The target is a member of the WXG100 family (proteins of 100 residues with WXG), possibly a single domain of it.

Target sequence: MAIWGADVQQLRQLGSKLQAGASEIETQKSTLTKVLSSTNWEGPDAEKFRNEWSGQHTTMLTKVAEALKEAGDKAKRNAEEQDQASR

Starting minibinder sequence: QSKKDEIIKQLYRLKRAASNYSKDIDSMTENINERLDRPPDDPDDPDGYSKKEFKKAVKKFPKSASKEQRALIREAIKELRPLIKLLKKQ

Folding the sequences together gives this model.
Amino acid sequence: MAIWGADVQQLRQLGSKLQAGASEIETQKSTLTKVLSSTNWEGPDAEKFRNEWSGQHTTMLTKVAEALKEAGDKAKRNAEEQDQASR
Amino acid sequence: QSKKDEIIKQLYRLKRAASNYSKDIDSMTENINERLDRPPDDPDDPDGYSKKEFKKAVKKFPKSASKEQRALIREAIKELRPLIKLLKKQ
């Protein structure tokens, strides 16, 4: 049925959006990390920011990206299982 | 310094990306949950029966994952705000 297929496709699209979000967060994290390492910004403020970035904030962003990827993978597996069961 | 401006720019890009994905997750999760929660109005409506089968396959994933992912994204945004303030002080 077309409506049932649209529901499976919405779940698949949610999974893809979650995976894309994980990738975007990792890309932005990596970009800022490279900017920090290549920028001639020195002094106590620069050292404090680099320490907080490399410790606390990259750790939190990695956890977010991992959770998004895991949820996206699960959504896509559920969509595939339902698609196969409906055939 | 202009070097701090580049770092601030990248922090704002990250914050915007996280906010946009939070909105996308909310929108798609809401659509799926509305379809999963709507009962069939008519027993002769095949779309109603298909919705129940779809609900079995998905279980509680959209509601649970949306709440957890939004909480993590919101927490990350809260950590970024003090960093932006620190970089702006003179």

All structures and effects described here are computed predictions, and no binding has been measured.

## Mutant 1: I25N/A65M

With I25N/A65M, the binder is predicted to bind less avidly than the starting design, which remains the baseline. Binder I25, in helix 1, rests against target L18, while binder A65, in helix 3, only grazes target A71. The mutant cannot be placed reliably on the target. A polar asparagine may suit the leucine poorly, or methionine may crowd its site.

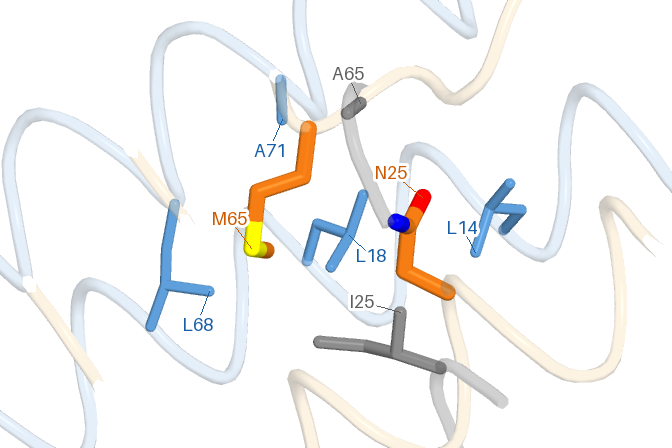
I25N/A65M near target L14, L18, L68 and A71, with old side chains in gray, new ones in orange and target residues in blue. The close-ups each come from a single predicted structure, whose polar contacts are dashed; the text follows the consensus of the predictions, so the two can differ.

## Mutant 2: K3E/Y21Q/E53A

The K3E/Y21Q/E53A variant probably binds about equally well, according to the model, and is not adopted. Binder E3 keeps the contacts with target T39 and N40 and adds W41, but loses the hydrogen bond to the N40 backbone. Binder position 21 trades target G21 and E24 for L68, and position 53 stays marginal, near target Q82. These gains and losses, with small shifts elsewhere, may cancel.

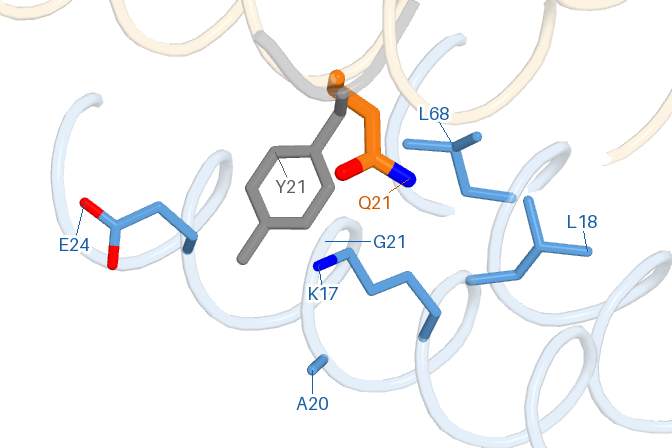
Y21Q with target G21, E24 and L68.

## Mutant 3: M28D/D44E/P62A

Introducing M28D/D44E/P62A gives a decline in predicted binding, and the baseline stands. Binder M28 in helix 1 lies against target Q13, L14 and K17, whereas the two loop positions make no lasting contact. No dependable complex emerges for the mutant. A short, charged aspartate probably covers target L14 less well than methionine, although the loop changes may contribute.

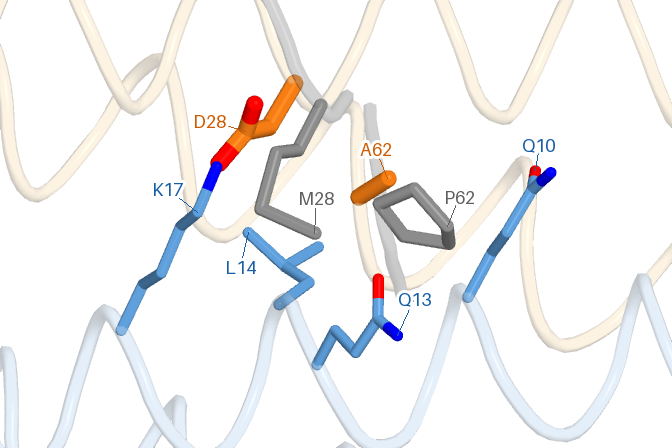
M28D/P62A with target Q10, Q13, L14 and K17.

## Mutant 4: N31R/D44E

The N31R/D44E variant loses predicted affinity and is dropped. Binder N31 only brushes target Q10, and binder D44 has no steady partner on the target. The mutant's placement is uncertain, and these sparse contacts do not explain the loss.

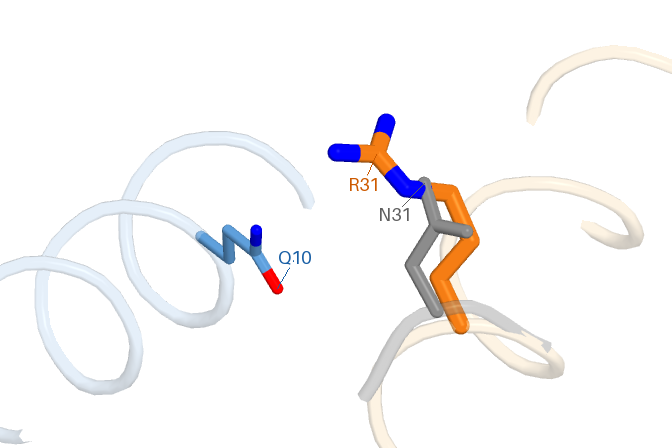
N31R beside target Q10.

## Mutant 5: K4G/M28K/F54L

For K4G/M28K/F54L, the model expects binding to fall, so the baseline is kept. All three binder residues are at the interface: K4 meets target W41, M28 meets target Q13, L14 and K17, and F54 in helix 2 meets target W4, D7, V8 and Q82. The new contacts are unresolved. Glycine may loosen helix 1, lysine may repel target K17, and leucine offers less surface than phenylalanine.

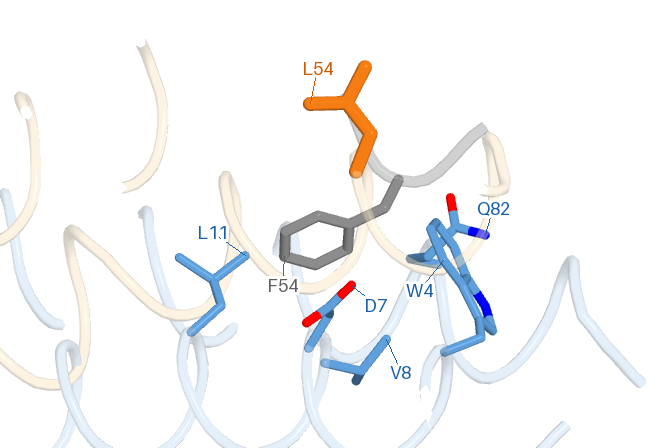
F54L overlaid on the baseline pose, with target W4, D7, V8 and Q82.

## Mutant 6: D24M/N31G/L72A

With D24M/N31G/L72A, the modelled binder may well bind less avidly, and the set is discarded. In the baseline, binder D24 has no steady contact, N31 skims target Q10, and binder L72 skims target V64 and A67. The mutant has no clear bound arrangement. With so little direct contact at stake, the cause may lie within the binder, since glycine tends to weaken helices.

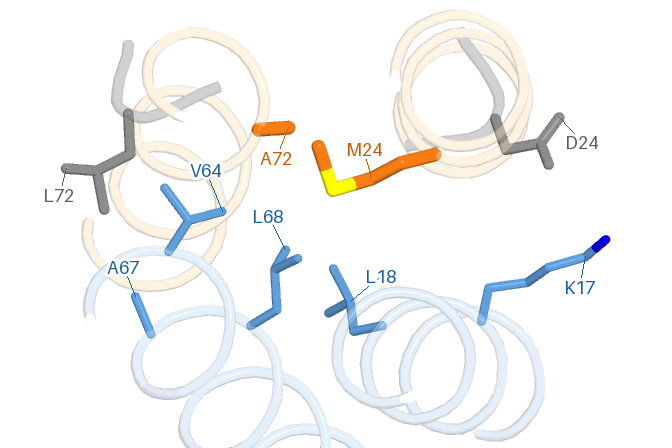
L72A and D24M overlaid on the baseline pose, with target K17, V64 and A67.

## Mutant 7: R35H/A57T

The R35H/A57T variant probably binds worse, by prediction, and is not retained. Binder R35 in helix 1 forms a salt bridge with target D7, and binder A57 in helix 2 sits against target Q82. The mutant's contacts cannot be assigned. Histidine may give up the charge pair without enough packing in return, or the branched threonine may fit its helix poorly.

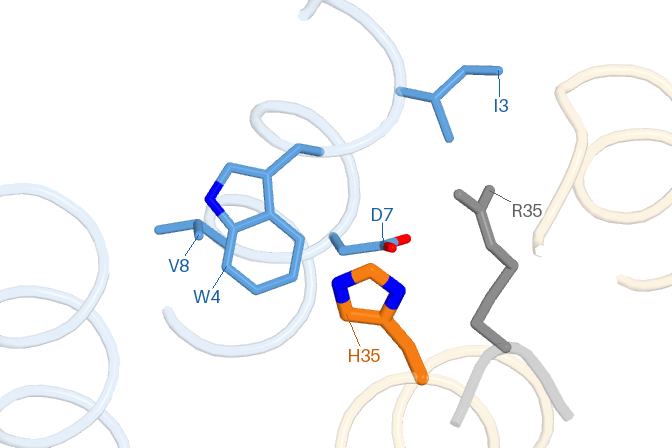
R35H overlaid on the baseline pose, with target I3, W4 and D7.

## Mutant 8: I7Y/K51R/L72F

Introducing I7Y/K51R/L72F lowers computed binding, leaving the baseline in place. Binder I7 nestles among target L32, L36, W41 and F49, while binder K51 and L72 make only glancing contacts. The model does not settle on a complex. Tyrosine may be too bulky and polar for that hydrophobic cluster, though its effect is not isolated.

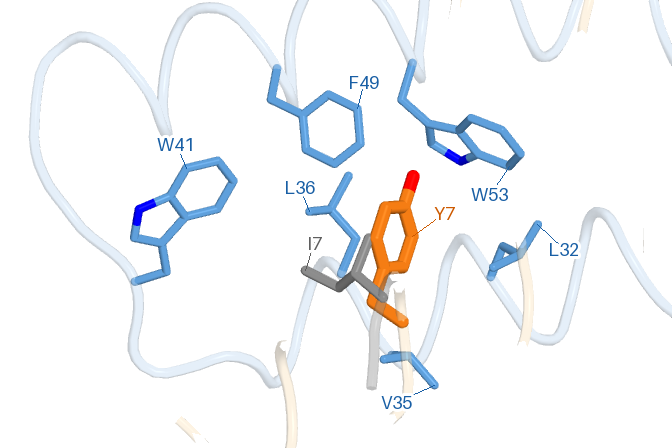
I7Y among target L32, L36, W41 and F49.

## Mutant 9: E53D/L72Q/L80K

The E53D/L72Q/L80K variant loses affinity in the model and is set aside. The original contacts are all light: binder E53 with target Q82, L72 with target V64 and A67, and L80 with target W53. No trustworthy geometry is available for the mutant. Replacing two leucines with polar residues may erode the hydrophobic face of helix 3.

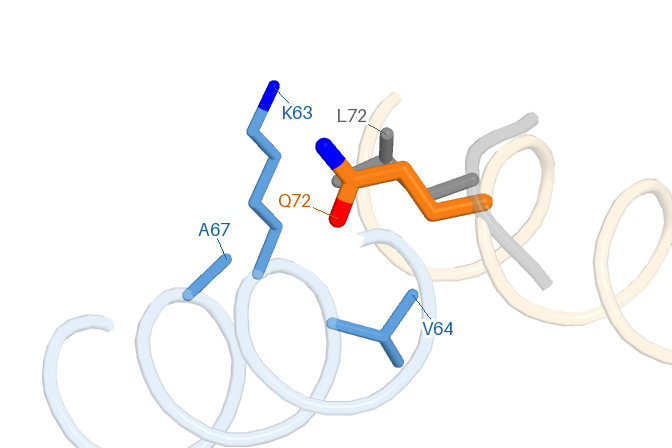
L72Q near target K63, V64 and A67.

## Mutant 10: Q10H/F54V/L83R

For Q10H/F54V/L83R, binding is expected to fall, and the baseline is unchanged. Binder Q10 contacts target L32, binder F54 covers the patch around target W4, and binder L83 in helix 3 meets target F49, E52 and H57. How the mutant would dock is unclear. Arginine puts a charge beside an aromatic surface, and valine shrinks position 54; either could be costly.

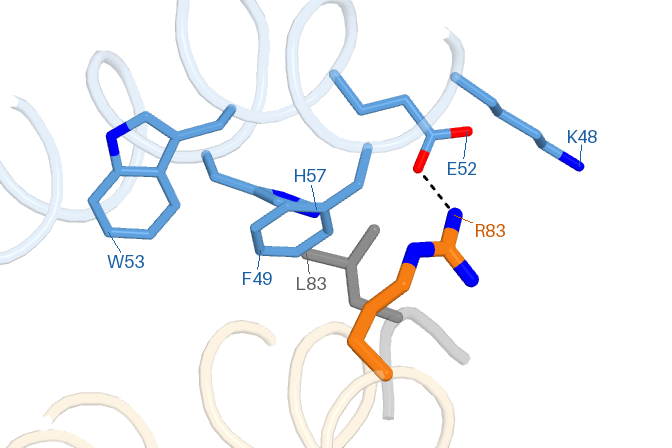
L83R with target F49, E52 and H57.

## Mutant 11: S50E/L83I

With S50E/L83I, the binder is expected to bind less avidly, and neither substitution is kept. Binder S50 is a loop residue without a stable target contact, which makes L83 the likelier source. The mutant's bound position is undetermined, but the surface at target F49 and H57 may need the shape of leucine as well as its hydrophobicity.

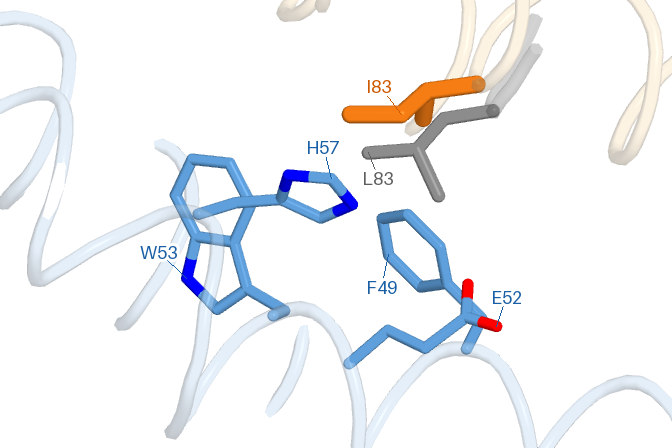
L83I with target F49, E52, W53 and H57.

## Mutant 12: K3E/R35F/V58N

The K3E/R35F/V58N variant probably binds better, according to the model, and becomes the baseline. Binder F35 exchanges the salt bridge for packing against target I3, W4 and D7. Binder E3 keeps target T39 but loses N40, and binder N58 only grazes target L11 and N78, where valine sat firmly against L11. Elsewhere, binder Q69 gains a hydrogen bond to the backbone of target A67, and binder F54 loses target V8.

Because positions 3 and 58 both give up contact, the new aromatic packing is the most plausible source of the gain, although no mutant tests it alone.

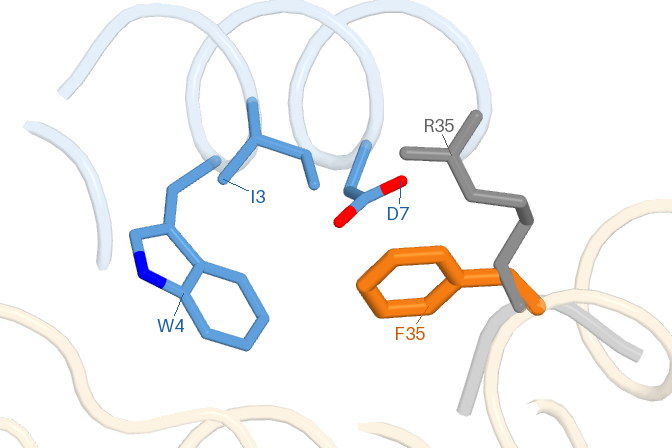
R35F with target I3, W4 and D7.

## Mutant 13: Q10R/F35G/Q69L

Introducing Q10R/F35G/Q69L brings a steep decline in predicted binding from the new baseline, which stands. The mutant has no reliable placement. Glycine removes the ring that covers target I3, W4 and D7, and a leucine side chain cannot hydrogen bond to target A67. Arginine also brings a charge toward target L32. Any of these may contribute.

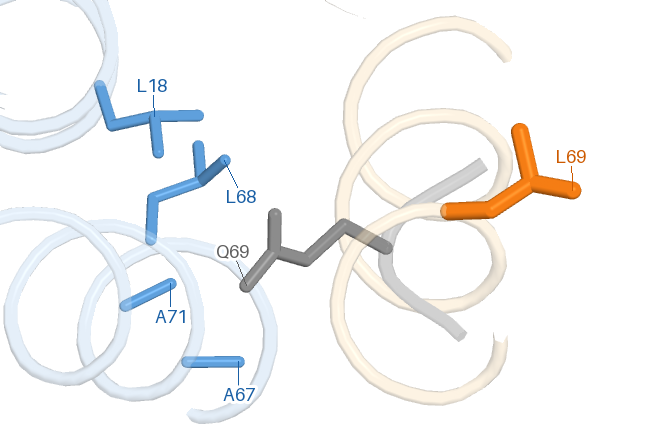
Q69L overlaid on the baseline pose, with target A67, L68 and A71.

## Mutant 14: L11I/E75P

The L11I/E75P variant loses much of its predicted affinity and is rejected. Binder L11 lies against target L32 and F49, and binder E75 against target M60; the replacements' contacts are unknown. Proline lacks the backbone hydrogen that a helix needs and probably distorts helix 3, while isoleucine may disturb the fit at position 11.

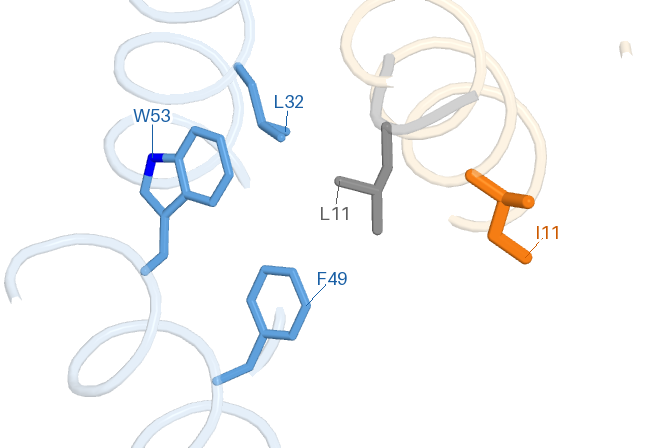
L11I overlaid on the baseline pose, with target L32, F49 and W53.

## Mutant 15: I7S/R13E/N58H

For I7S/R13E/N58H, the model expects binding to fall sharply, and the baseline holds. Binder I7 contacts target L36, T39, W41 and F49, whereas binder R13 and N58 are peripheral. No convincing complex is found. Serine probably leaves the hydrophobic cluster underfilled. Together with the mutant carrying I7Y, this suggests a preference for a medium-sized nonpolar residue.

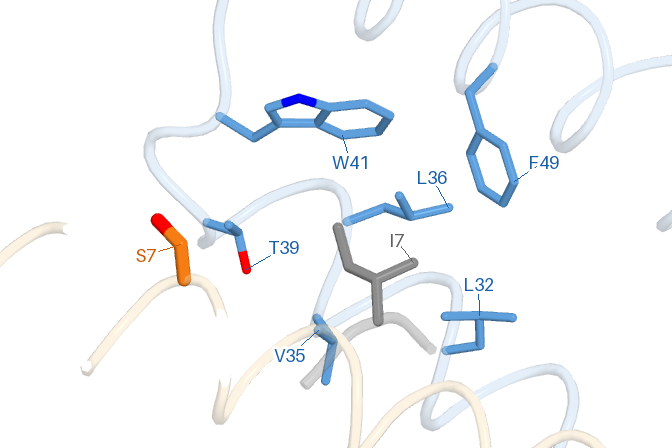
I7S overlaid on the baseline pose, with target L36, T39, W41 and F49.

## Mutant 16: Y49S/A57Y/L83Y

With Y49S/A57Y/L83Y, the binder is predicted to bind far less avidly, and the set is dropped. Binder loop residue Y49 contacts target W4 and S86, binder A57 just reaches target Q82, and binder L83 meets target F49 and H57. The mutant's orientation is uncertain. Serine removes an aromatic contact, and the two tyrosines may overfill their sites. Arginine, isoleucine and tyrosine at position 83 all accompany losses, always alongside other substitutions.

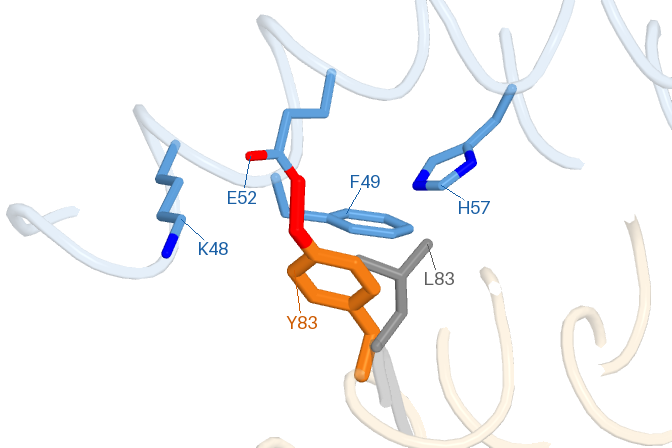
L83Y with target K48, F49, E52 and H57.

## Mutant 17: Q10A/Y21Q/E79K

The Q10A/Y21Q/E79K variant probably binds far worse, by prediction, and is not carried forward. Binder Q10 contacts target L32, binder Y21 covers target G21 and E24, and binder E79 hydrogen bonds to target H57. The new contacts cannot be established. Y21Q also occurs in the roughly neutral mutant 2, so suspicion falls more on the charge reversal at position 79 or the shortened side chain at position 10.

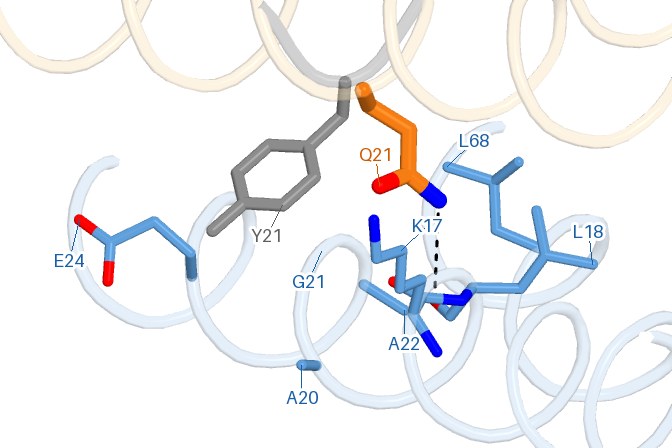
Y21Q with target K17, G21, E24 and L68.

## Mutant 18: I32V/S66L

Introducing I32V/S66L gives a large improvement in predicted binding, and both substitutions are kept. In helix 1, binder V32 contacts target Q10, L11 and L14, where the baseline isoleucine reaches only L11. In helix 3, binder L66 meets target L18, where serine has no steady contact. Elsewhere, binder Y21 gains target K17, binder A57 gains target Q82, and binder E3 moves from target T39 to W41. Binder L14 loses target W53, and binder Q69 loses its hydrogen bond.

Leucine plausibly extends the hydrophobic interface, and the smaller valine may let helix 1 seat more closely, but their effects are not separated.

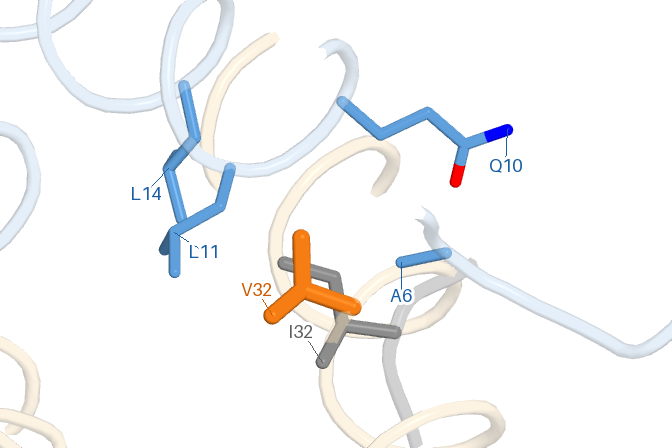
I32V with target Q10, L11 and L14.

## Final design and target preferences

The best design is mutant 18, which carries K3E/I32V/R35F/V58N/S66L relative to the start. It is predicted to bind far better than the starting design, with a confidently modelled interface.

Final sequence: QSEKDEIIKQLYRLKRAASNYSKDIDSMTENVNEFLDRPPDDPDDPDGYSKKEFKKANKKFPKSALKEQRALIREAIKELRPLIKLLKKQ

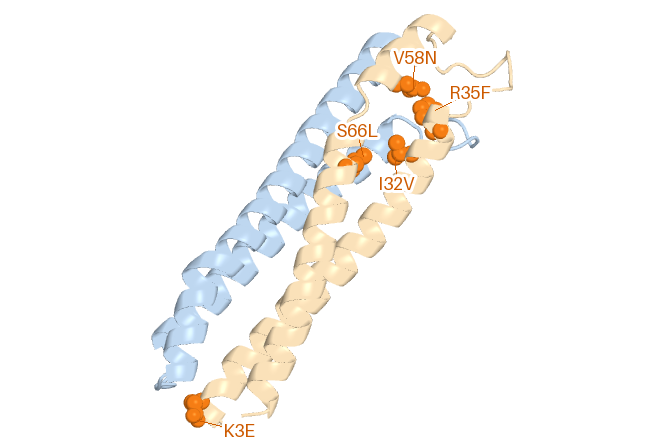
The final complex, with the target in pale blue, the binder in pale orange and side chains that differ from the start as orange spheres.

The predictions favor a long nonpolar face on binder helices 1 and 3. At one end, binder I7, L11, L83 and L87 cover target L32, L36, W41 and F49, where medium-sized aliphatic side chains appear to suit. In the middle, binder I25 and L66 share target L18, and binder L72 and I73 meet target V64. At the other end, binder M28, V32 and F61 cover target L11 and L14. The improved mutants bring phenylalanine to position 35, valine to 32 and leucine to 66, while E3 and N58 may simply be tolerated.

Polar residues border this face. In the final model, binder D24 and K60 form salt bridges with target K17 and E81, and binder E79 and Q90 hydrogen bond to target Q56 and D45, respectively.

The predictions disfavor polar or charged replacements at binder positions 7, 25, 28 and 83, tyrosine at 7 or 83, lysine at 79, and glycine or proline within the helices. Because every mutant combines substitutions, each of these preferences remains an inference.